Biochemist: The target is the mycothiol-dependent maleylpyruvate isomerase metal-binding domain-containing protein from Streptomyces, possibly just one domain of it.

Target sequence: MSTTPVTAFAGVIDTIAHLVEAVEEERWSAPTPCTDWNVQQLVDHLVAGQHTFAVAMGAQPPLPAPDPAPEALKKTFRTSAAALVAAFEGPGALERTVRAPIGEVPGAVALHLQTIEHLMHGWDLARAIGQKALFDEATVERETEFARGLTAQLPSGPGAPFAPSRTAPEDAPALDRLAALLGRDITE

Starting minibinder: MTREEKREKAIYYAEAFLSGGYAAFKTDEERDAFSEFAKILFVMAEEDDDEELKRLRRRLWDHF

Structure prediction before any mutation:
Amino acid sequence: MSTTPVTAFAGVIDTIAHLVEAVEEERWSAPTPCTDWNVQQLVDHLVAGQHTFAVAMGAQPPLPAPDPAPEALKKTFRTSAAALVAAFEGPGALERTVRAPIGEVPGAVALHLQTIEHLMHGWDLARAIGQKALFDEATVERETEFARGLTAQLPSGPGAPFAPSRTAPEDAPALDRLAALLGRDITE
Amino acid sequence: MTREEKREKAIYYAEAFLSGGYAAFKTDEERDAFSEFAKILFVMAEEDDDEELKRLRRRLWDHF
Repeated sequence: MSTTPVTAFAGVIDTIAHLVEAVEEERWSAPTPCTDWNVQQLVDHLVAGQHTFAVAMGAQPPLPAPDPAPEALKKTFRTSAAALVAAFEGPGALERTVRAPIGEVPGAVALHLQTIEHLMHGWDLARAIGQKALFDEATVERETEFARGLTAQLPSGPGAPFAPSRTAPEDAPALDRLAALLGRDITE
Repeated sequence: MTREEKREKAIYYAEAFLSGGYAAFKTDEERDAFSEFAKILFVMAEEDDDEELKRLRRRLWDHF
């Protein structure tokens, strides 16, 4: 049974939205595996990134409110994410050129990059709030294969743009294997 | 824009992003500029074998 890339992304979004909705008041200031950012900053980044990429895809999403209160982020996350999903669903969206931090890419590649970013930040958020991110395993496996191809094109060795891949057991959950591929420490 | 000016802007946008991700930027123009200068950072770090830019590139990647 085949799932389209946009449908897979929407499923990832829904899982993260549930994680965001689960953030309790005292956890917004908690640290995350993104060491420069606490939980609120991580969710702010996701929301602003969703807006940024929707605009890059040629949409005109509603401007997010500046510096929303933490509890308001729960609703804002779904609104901004829906705008990005709709942008990827637009005619010609997957063929248009999108400027991403790694360079100009087709919209289809931008969709993979956004799916990977959301999977990894879902992993980061879940760890920060003491929960598990339960994404569709087939989706995670497909994005892991895309990530292997992407990282193979980047400089390797000392000074590489990503932390060296870490070892994960072959039978580890798919998300942990993706996190390890991208240099996260999966041992805690 | 000179190569030195490109380097300075690449560092500026990278450090801004690290302060709060895409939320550190208040305009779509700034967010677009971040994407442009992040690409410049990645290319220049490699072309110039620049250790400071390589360390910054790695930090950026750790937050994607």

Structural biologist: All structures and binding effects here are computer predictions, not measurements.

Biochemist: What do R58K, H63G and F64L do at the binder's C-terminal end?

Structural biologist: The variant scores below the starting design, which remains the incumbent. Binder His63 lies against target Cys34, Asp36 and Trp37, hydrogen-bonding to Asp36; glycine makes only backbone bonds. Lys58 trades target Gly159 for Ala163, and Leu64 still touches target Pro101. Losing the histidine ring plausibly matters, but the edits can't be separated.

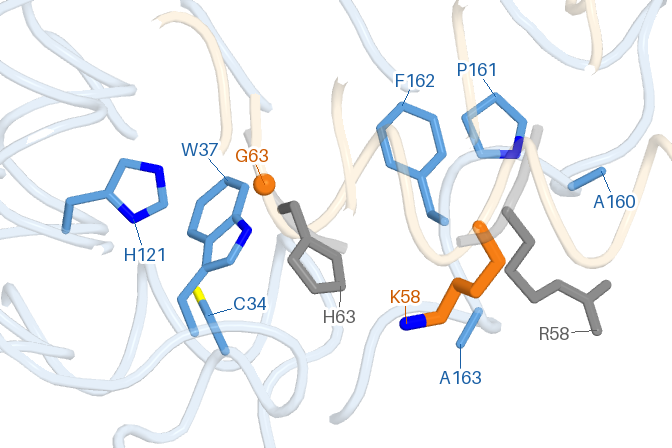
H63G and R58K near target Cys34, Trp37 and Ala163, with old side chains gray, new ones orange and target residues blue. Throughout, dashed lines are the polar contacts of just the one model drawn; the text counts only contacts that most of the models share.

Biochemist: And E36D, in helix 2?

Structural biologist: It scores level with the incumbent and isn't kept. The glutamate only grazes target Arg99, whereas the shorter aspartate forms a salt bridge with it, apparently to little benefit.

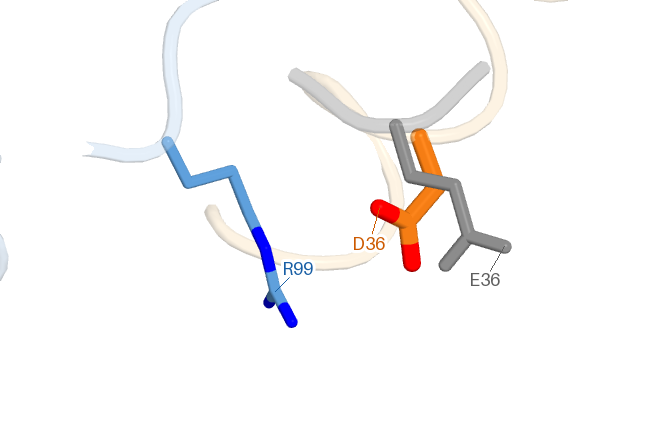
E36D beside target Arg99.

Biochemist: What about A23I, in the loop before helix 2?

Structural biologist: A large predicted loss. Binder Ala23 rests against target Asp44, and with isoleucine no binding mode is reliably predicted. A bulky, branched side chain may not fit there.

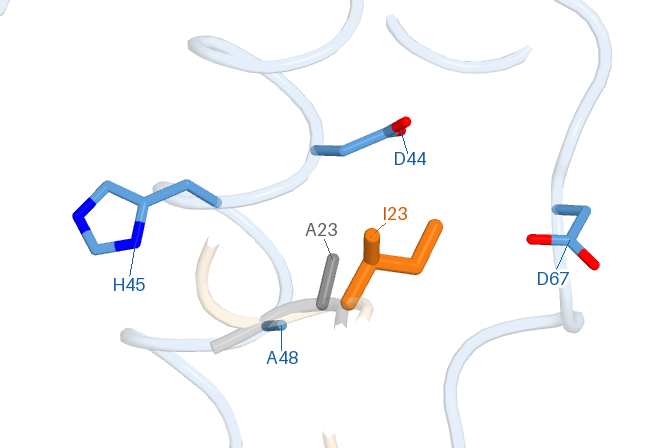
A23I laid onto the earlier pose, near target Asp44, His45 and Ala48.

Biochemist: How does S35L, in helix 2, fare?

Structural biologist: It scores above the incumbent and replaces it. Serine touches only target Arg99, while leucine extends across Arg99, Ala100 and Pro101. It probably helps by covering the nonpolar surface of that stretch.

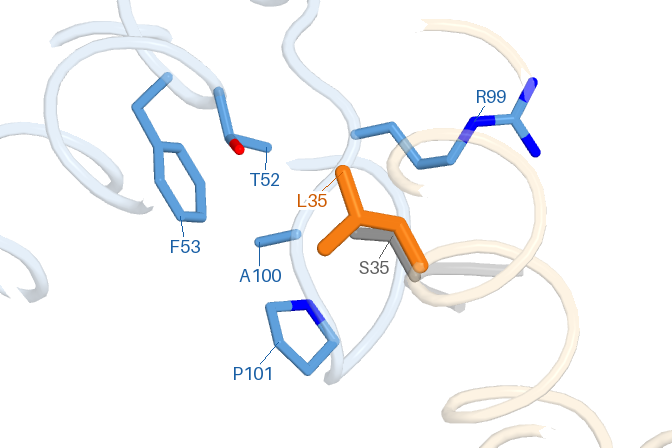
S35L with target Arg99, Ala100 and Pro101.

Biochemist: What happens with A38S, D62S and H63K?

Structural biologist: A predicted gain, so all three join Leu35 in the incumbent. In helix 2, Ser38 keeps alanine's contact with target Pro101 and adds a hydrogen bond to its backbone. In helix 3, Lys63 gives up target Asp36 but lies along Cys34 and Trp37, with new hydrogen bonds involving Thr35 and His45. Position 62 is peripheral either way. The added bonds may explain the gain, though no single edit can be credited.

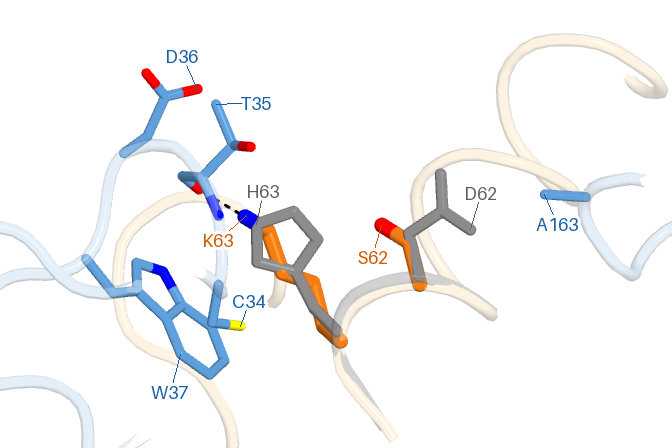
H63K and D62S near target Cys34, Thr35, Asp36 and Trp37.

Biochemist: Next, Y22F in the loop, with R31L and D32V in helix 2?

Structural biologist: That variant scores far below the incumbent. Phe22 keeps tyrosine's contacts and Leu31 still meets target Thr52, but Val32 cannot form aspartate's salt bridge with target Arg99. Binder Ser38 also loses its hydrogen bond. Stripping polar groups may be costly, even though new salt bridges appear elsewhere.

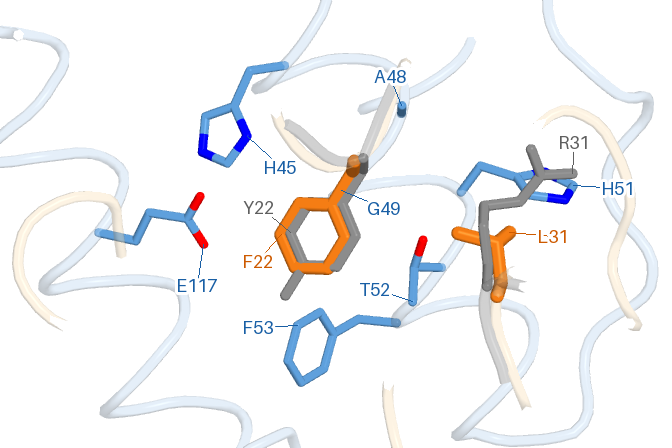
Y22F and R31L near target His45, Ala48, Thr52 and Phe53.

Biochemist: And W61I, in helix 3?

Structural biologist: There is no clear change, so tryptophan stays. It spans target Ile102, Leu154, Pro161 and Phe162, while isoleucine reaches just Pro161 and Phe162. Those may be the contacts that matter, or new ones from helix 2 may compensate.

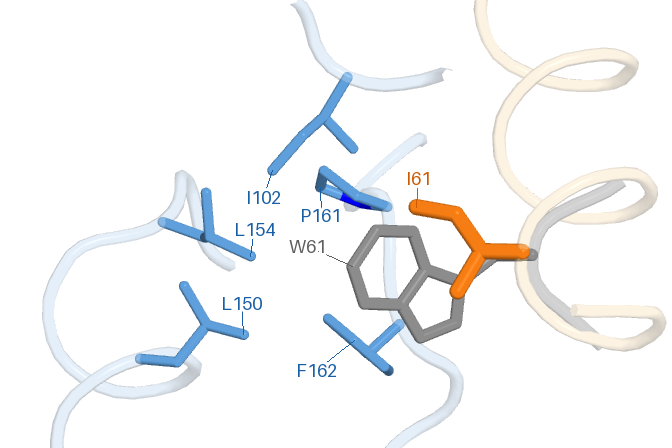
W61I with target Ile102, Leu154, Pro161 and Phe162.

Biochemist: What comes of L35E, K39L and K63F?

Structural biologist: The predicted loss is large, and the binder docks differently. Glu35 only brushes target Arg99. Leu39 loses Lys39's backbone bond to target Pro101 and its contact with Ile102 and Gly103. Phe63 leaves target Cys34 and Trp37 for Ile102 and Leu154. With both regions disturbed, the cause is unclear.

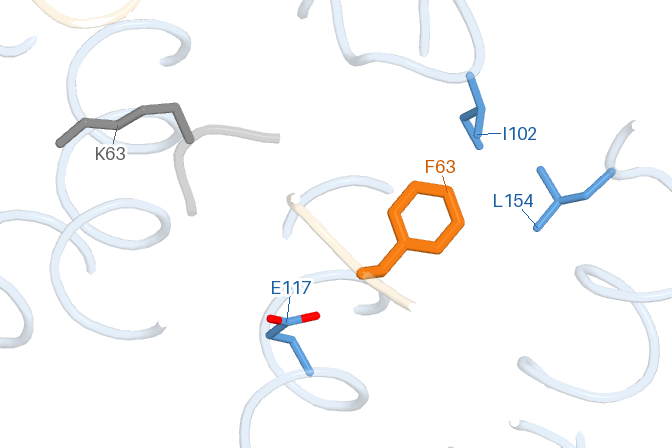
K63F near target Ile102 and Leu154, with the old binder laid onto the new pose.

Biochemist: Suppose K63F comes with Y22F and L35F?

Structural biologist: This scores far below the incumbent. Phe22 and Phe35 retain their predecessors' contacts and both reach target Phe53. Phe63 stays by target Cys34 and Trp37 but lacks the bonds to Thr35 and His45. Extra aromatic contact seemingly cannot replace polar groups, though the missing tyrosine hydroxyl has no evident partner.

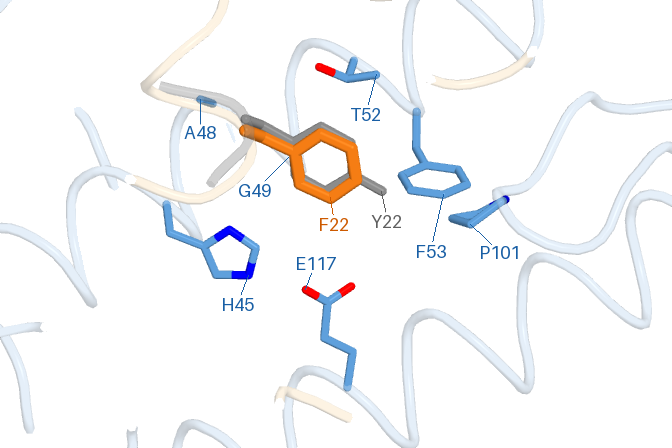
Y22F among target His45, Ala48, Gly49, Thr52 and Phe53.

Biochemist: What does E36Q do?

Structural biologist: It ties with the incumbent, which stands. Neutral glutamine leans on target Arg99 more than glutamate does. Together with E36D, this suggests that charge at binder position 36 matters little.

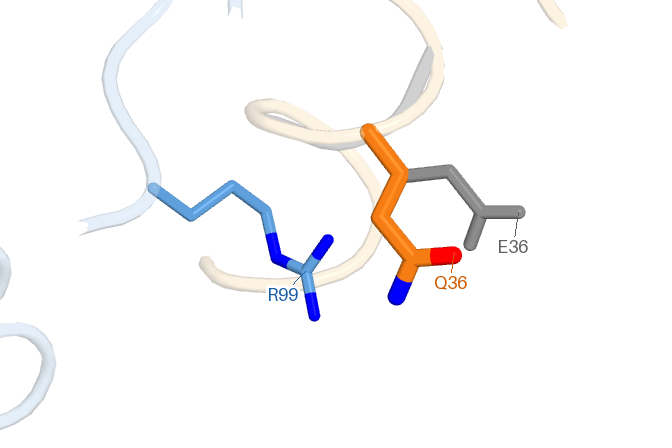
E36Q beside target Arg99.

Biochemist: How about K26F in the loop, plus W61F and F64Y?

Structural biologist: They bring a large predicted loss, with no dependable placement of the binder. Phenylalanine cannot keep Lys26's salt bridge to target Asp67, Phe61 offers a smaller ring, and Tyr64 adds a hydroxyl where Phe64 meets target Pro101. That bridge also vanishes harmlessly with E36Q, so its loss alone seems an unlikely explanation.

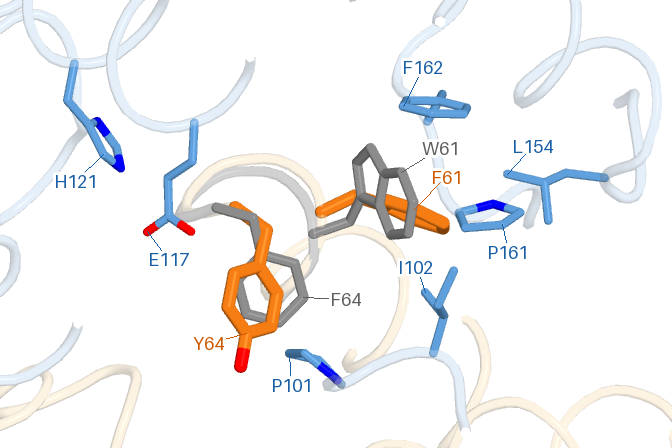
W61F and F64Y laid onto the earlier pose, near target Pro101, His121 and Phe162.

Biochemist: And A23F, R58V and W61T together?

Structural biologist: The variant falls far below the incumbent, and the binder shifts. Phe23 leaves target Asp44 for Ala48, His51, Leu63 and Pro64. Val58 loses arginine's hydrogen bonds to the backbone of target Ala160 and Phe162, while Thr61 gives up Ile102 and Leu154 and gains Ala163. As with A23I, bulk at 23 is a suspect, though not isolated here.

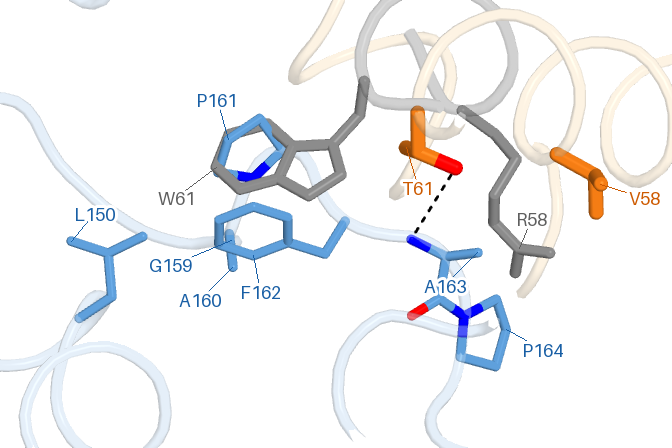
W61T and R58V along target Gly159 to Pro164.

Biochemist: Where do L35Q, E46F and W61M land?

Structural biologist: About even with the incumbent, so they aren't adopted. Gln35 covers the same target stretch as leucine and hydrogen-bonds to Arg99's backbone. Phe46, in helix 2, loses glutamate's contact with target Pro155, and Met61 holds only Pro161 and Phe162. Reach may matter more than strict hydrophobicity at 35, unless the effects cancel.

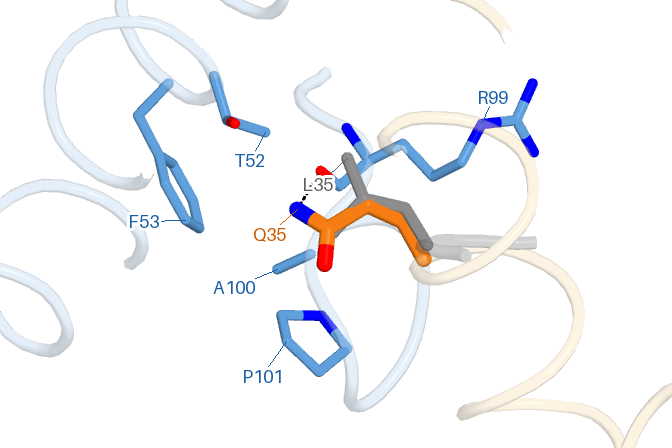
L35Q with target Arg99, Ala100 and Pro101.

Biochemist: What about G21L in the loop, with R57W and K63L in helix 3?

Structural biologist: The set scores far below the incumbent, and its position on the target is uncertain. Leucine adds bulk where Gly21 skims target Trp37 and His45. Arg57, which hydrogen-bonds to target Gly159's backbone, becomes a rigid ring, and Leu63 lacks lysine's amine. Any of these could be responsible.

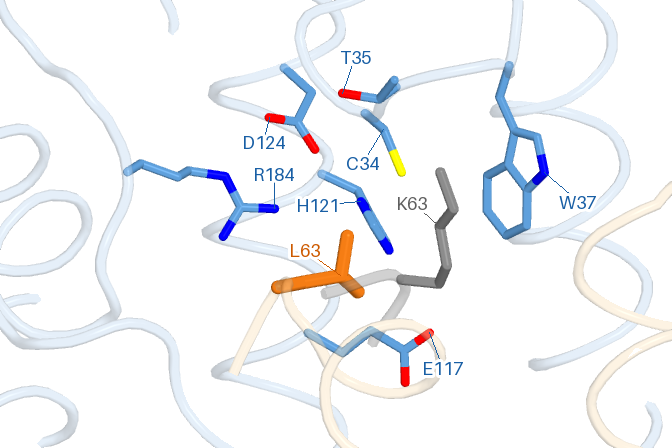
K63L laid onto the earlier pose, near target Cys34, Thr35, Trp37 and His121.

Biochemist: And Y22H, L35W and R58F?

Structural biologist: The prediction is a large loss. The smaller His22 no longer reaches target Thr52, which Trp35 now touches. Phe58 rests on target Pro161 but cannot donate arginine's hydrogen bonds to the nearby backbone. Those missing bonds, or crowding at 35, may contribute.

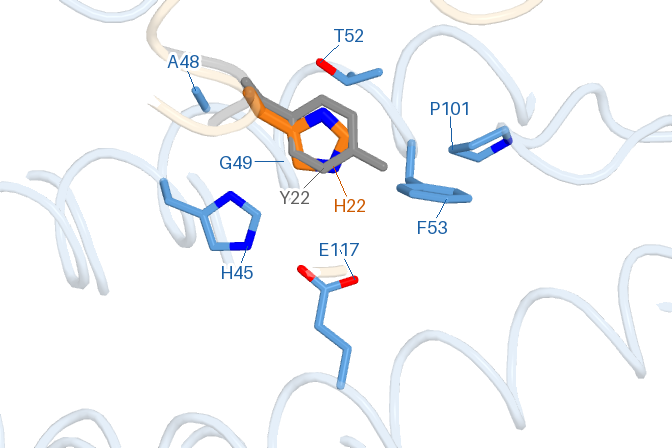
Y22H near target His45, Ala48, Gly49 and Thr52.

Biochemist: What do F17M and L18V in helix 1 do alongside F42K in helix 2?

Structural biologist: They score below the incumbent. Met17 scarcely reaches target His45, where phenylalanine sits snugly, while Val18 keeps the backbone bond to target Trp37. Lys42 loses phenylalanine's contact with target Pro161, and binder Lys39's bond to Pro101 disappears. The two rings may help seat the helices.

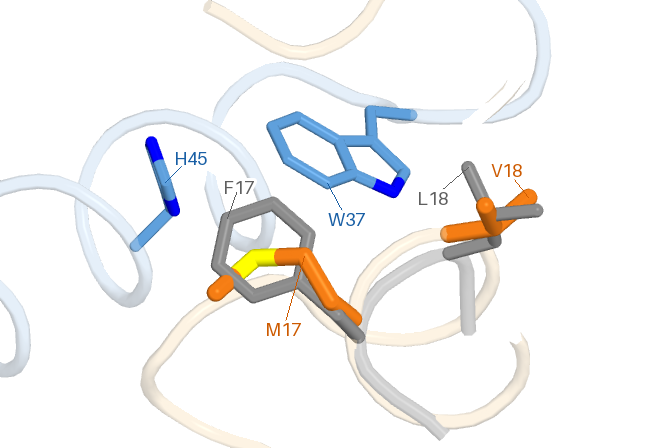
F17M and L18V beside target Trp37 and His45.

Biochemist: Which design comes out best overall?

Structural biologist: The one carrying S35L, A38S, D62S and H63K. It scores far above the start, with a confidently predicted interface.

Final sequence: MTREEKREKAIYYAEAFLSGGYAAFKTDEERDAFLEFSKILFVMAEEDDDEELKRLRRRLWSKF

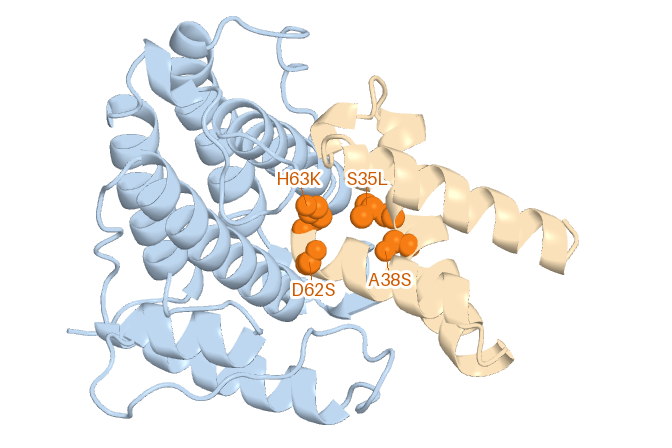
The final complex, with the target pale blue, the binder pale orange and side chains changed from the start as orange spheres.

Biochemist: So what does this target want from a binder?

Structural biologist: The predictions favor a medium-length side chain at binder position 35, such as leucine, covering target Arg99 to Pro101. That is the only gain traced to one edit. They also favor the combination containing Ser38 and Lys63, whose side chains donate hydrogen bonds to the target's backbone.

The best design also sets Phe17 and Tyr22 against the target helix bearing His45, pairs Asp32 with target Arg99, and bonds Lys39's backbone to target Pro101. Binder Arg57 and Arg58 grip the target backbone from Gly159 to Phe162, while Phe42 and Trp61 cover target Pro161. Position 61 tolerates isoleucine, and 36 accepts aspartate or glutamine.

The predictions argue against bulk at 23. More tentatively, since these edits come in groups, they disfavor aromatics or glutamate at 35, replacing Tyr22, and hydrophobic substitutes for Asp32, Lys39, Arg57, Arg58 or Lys63.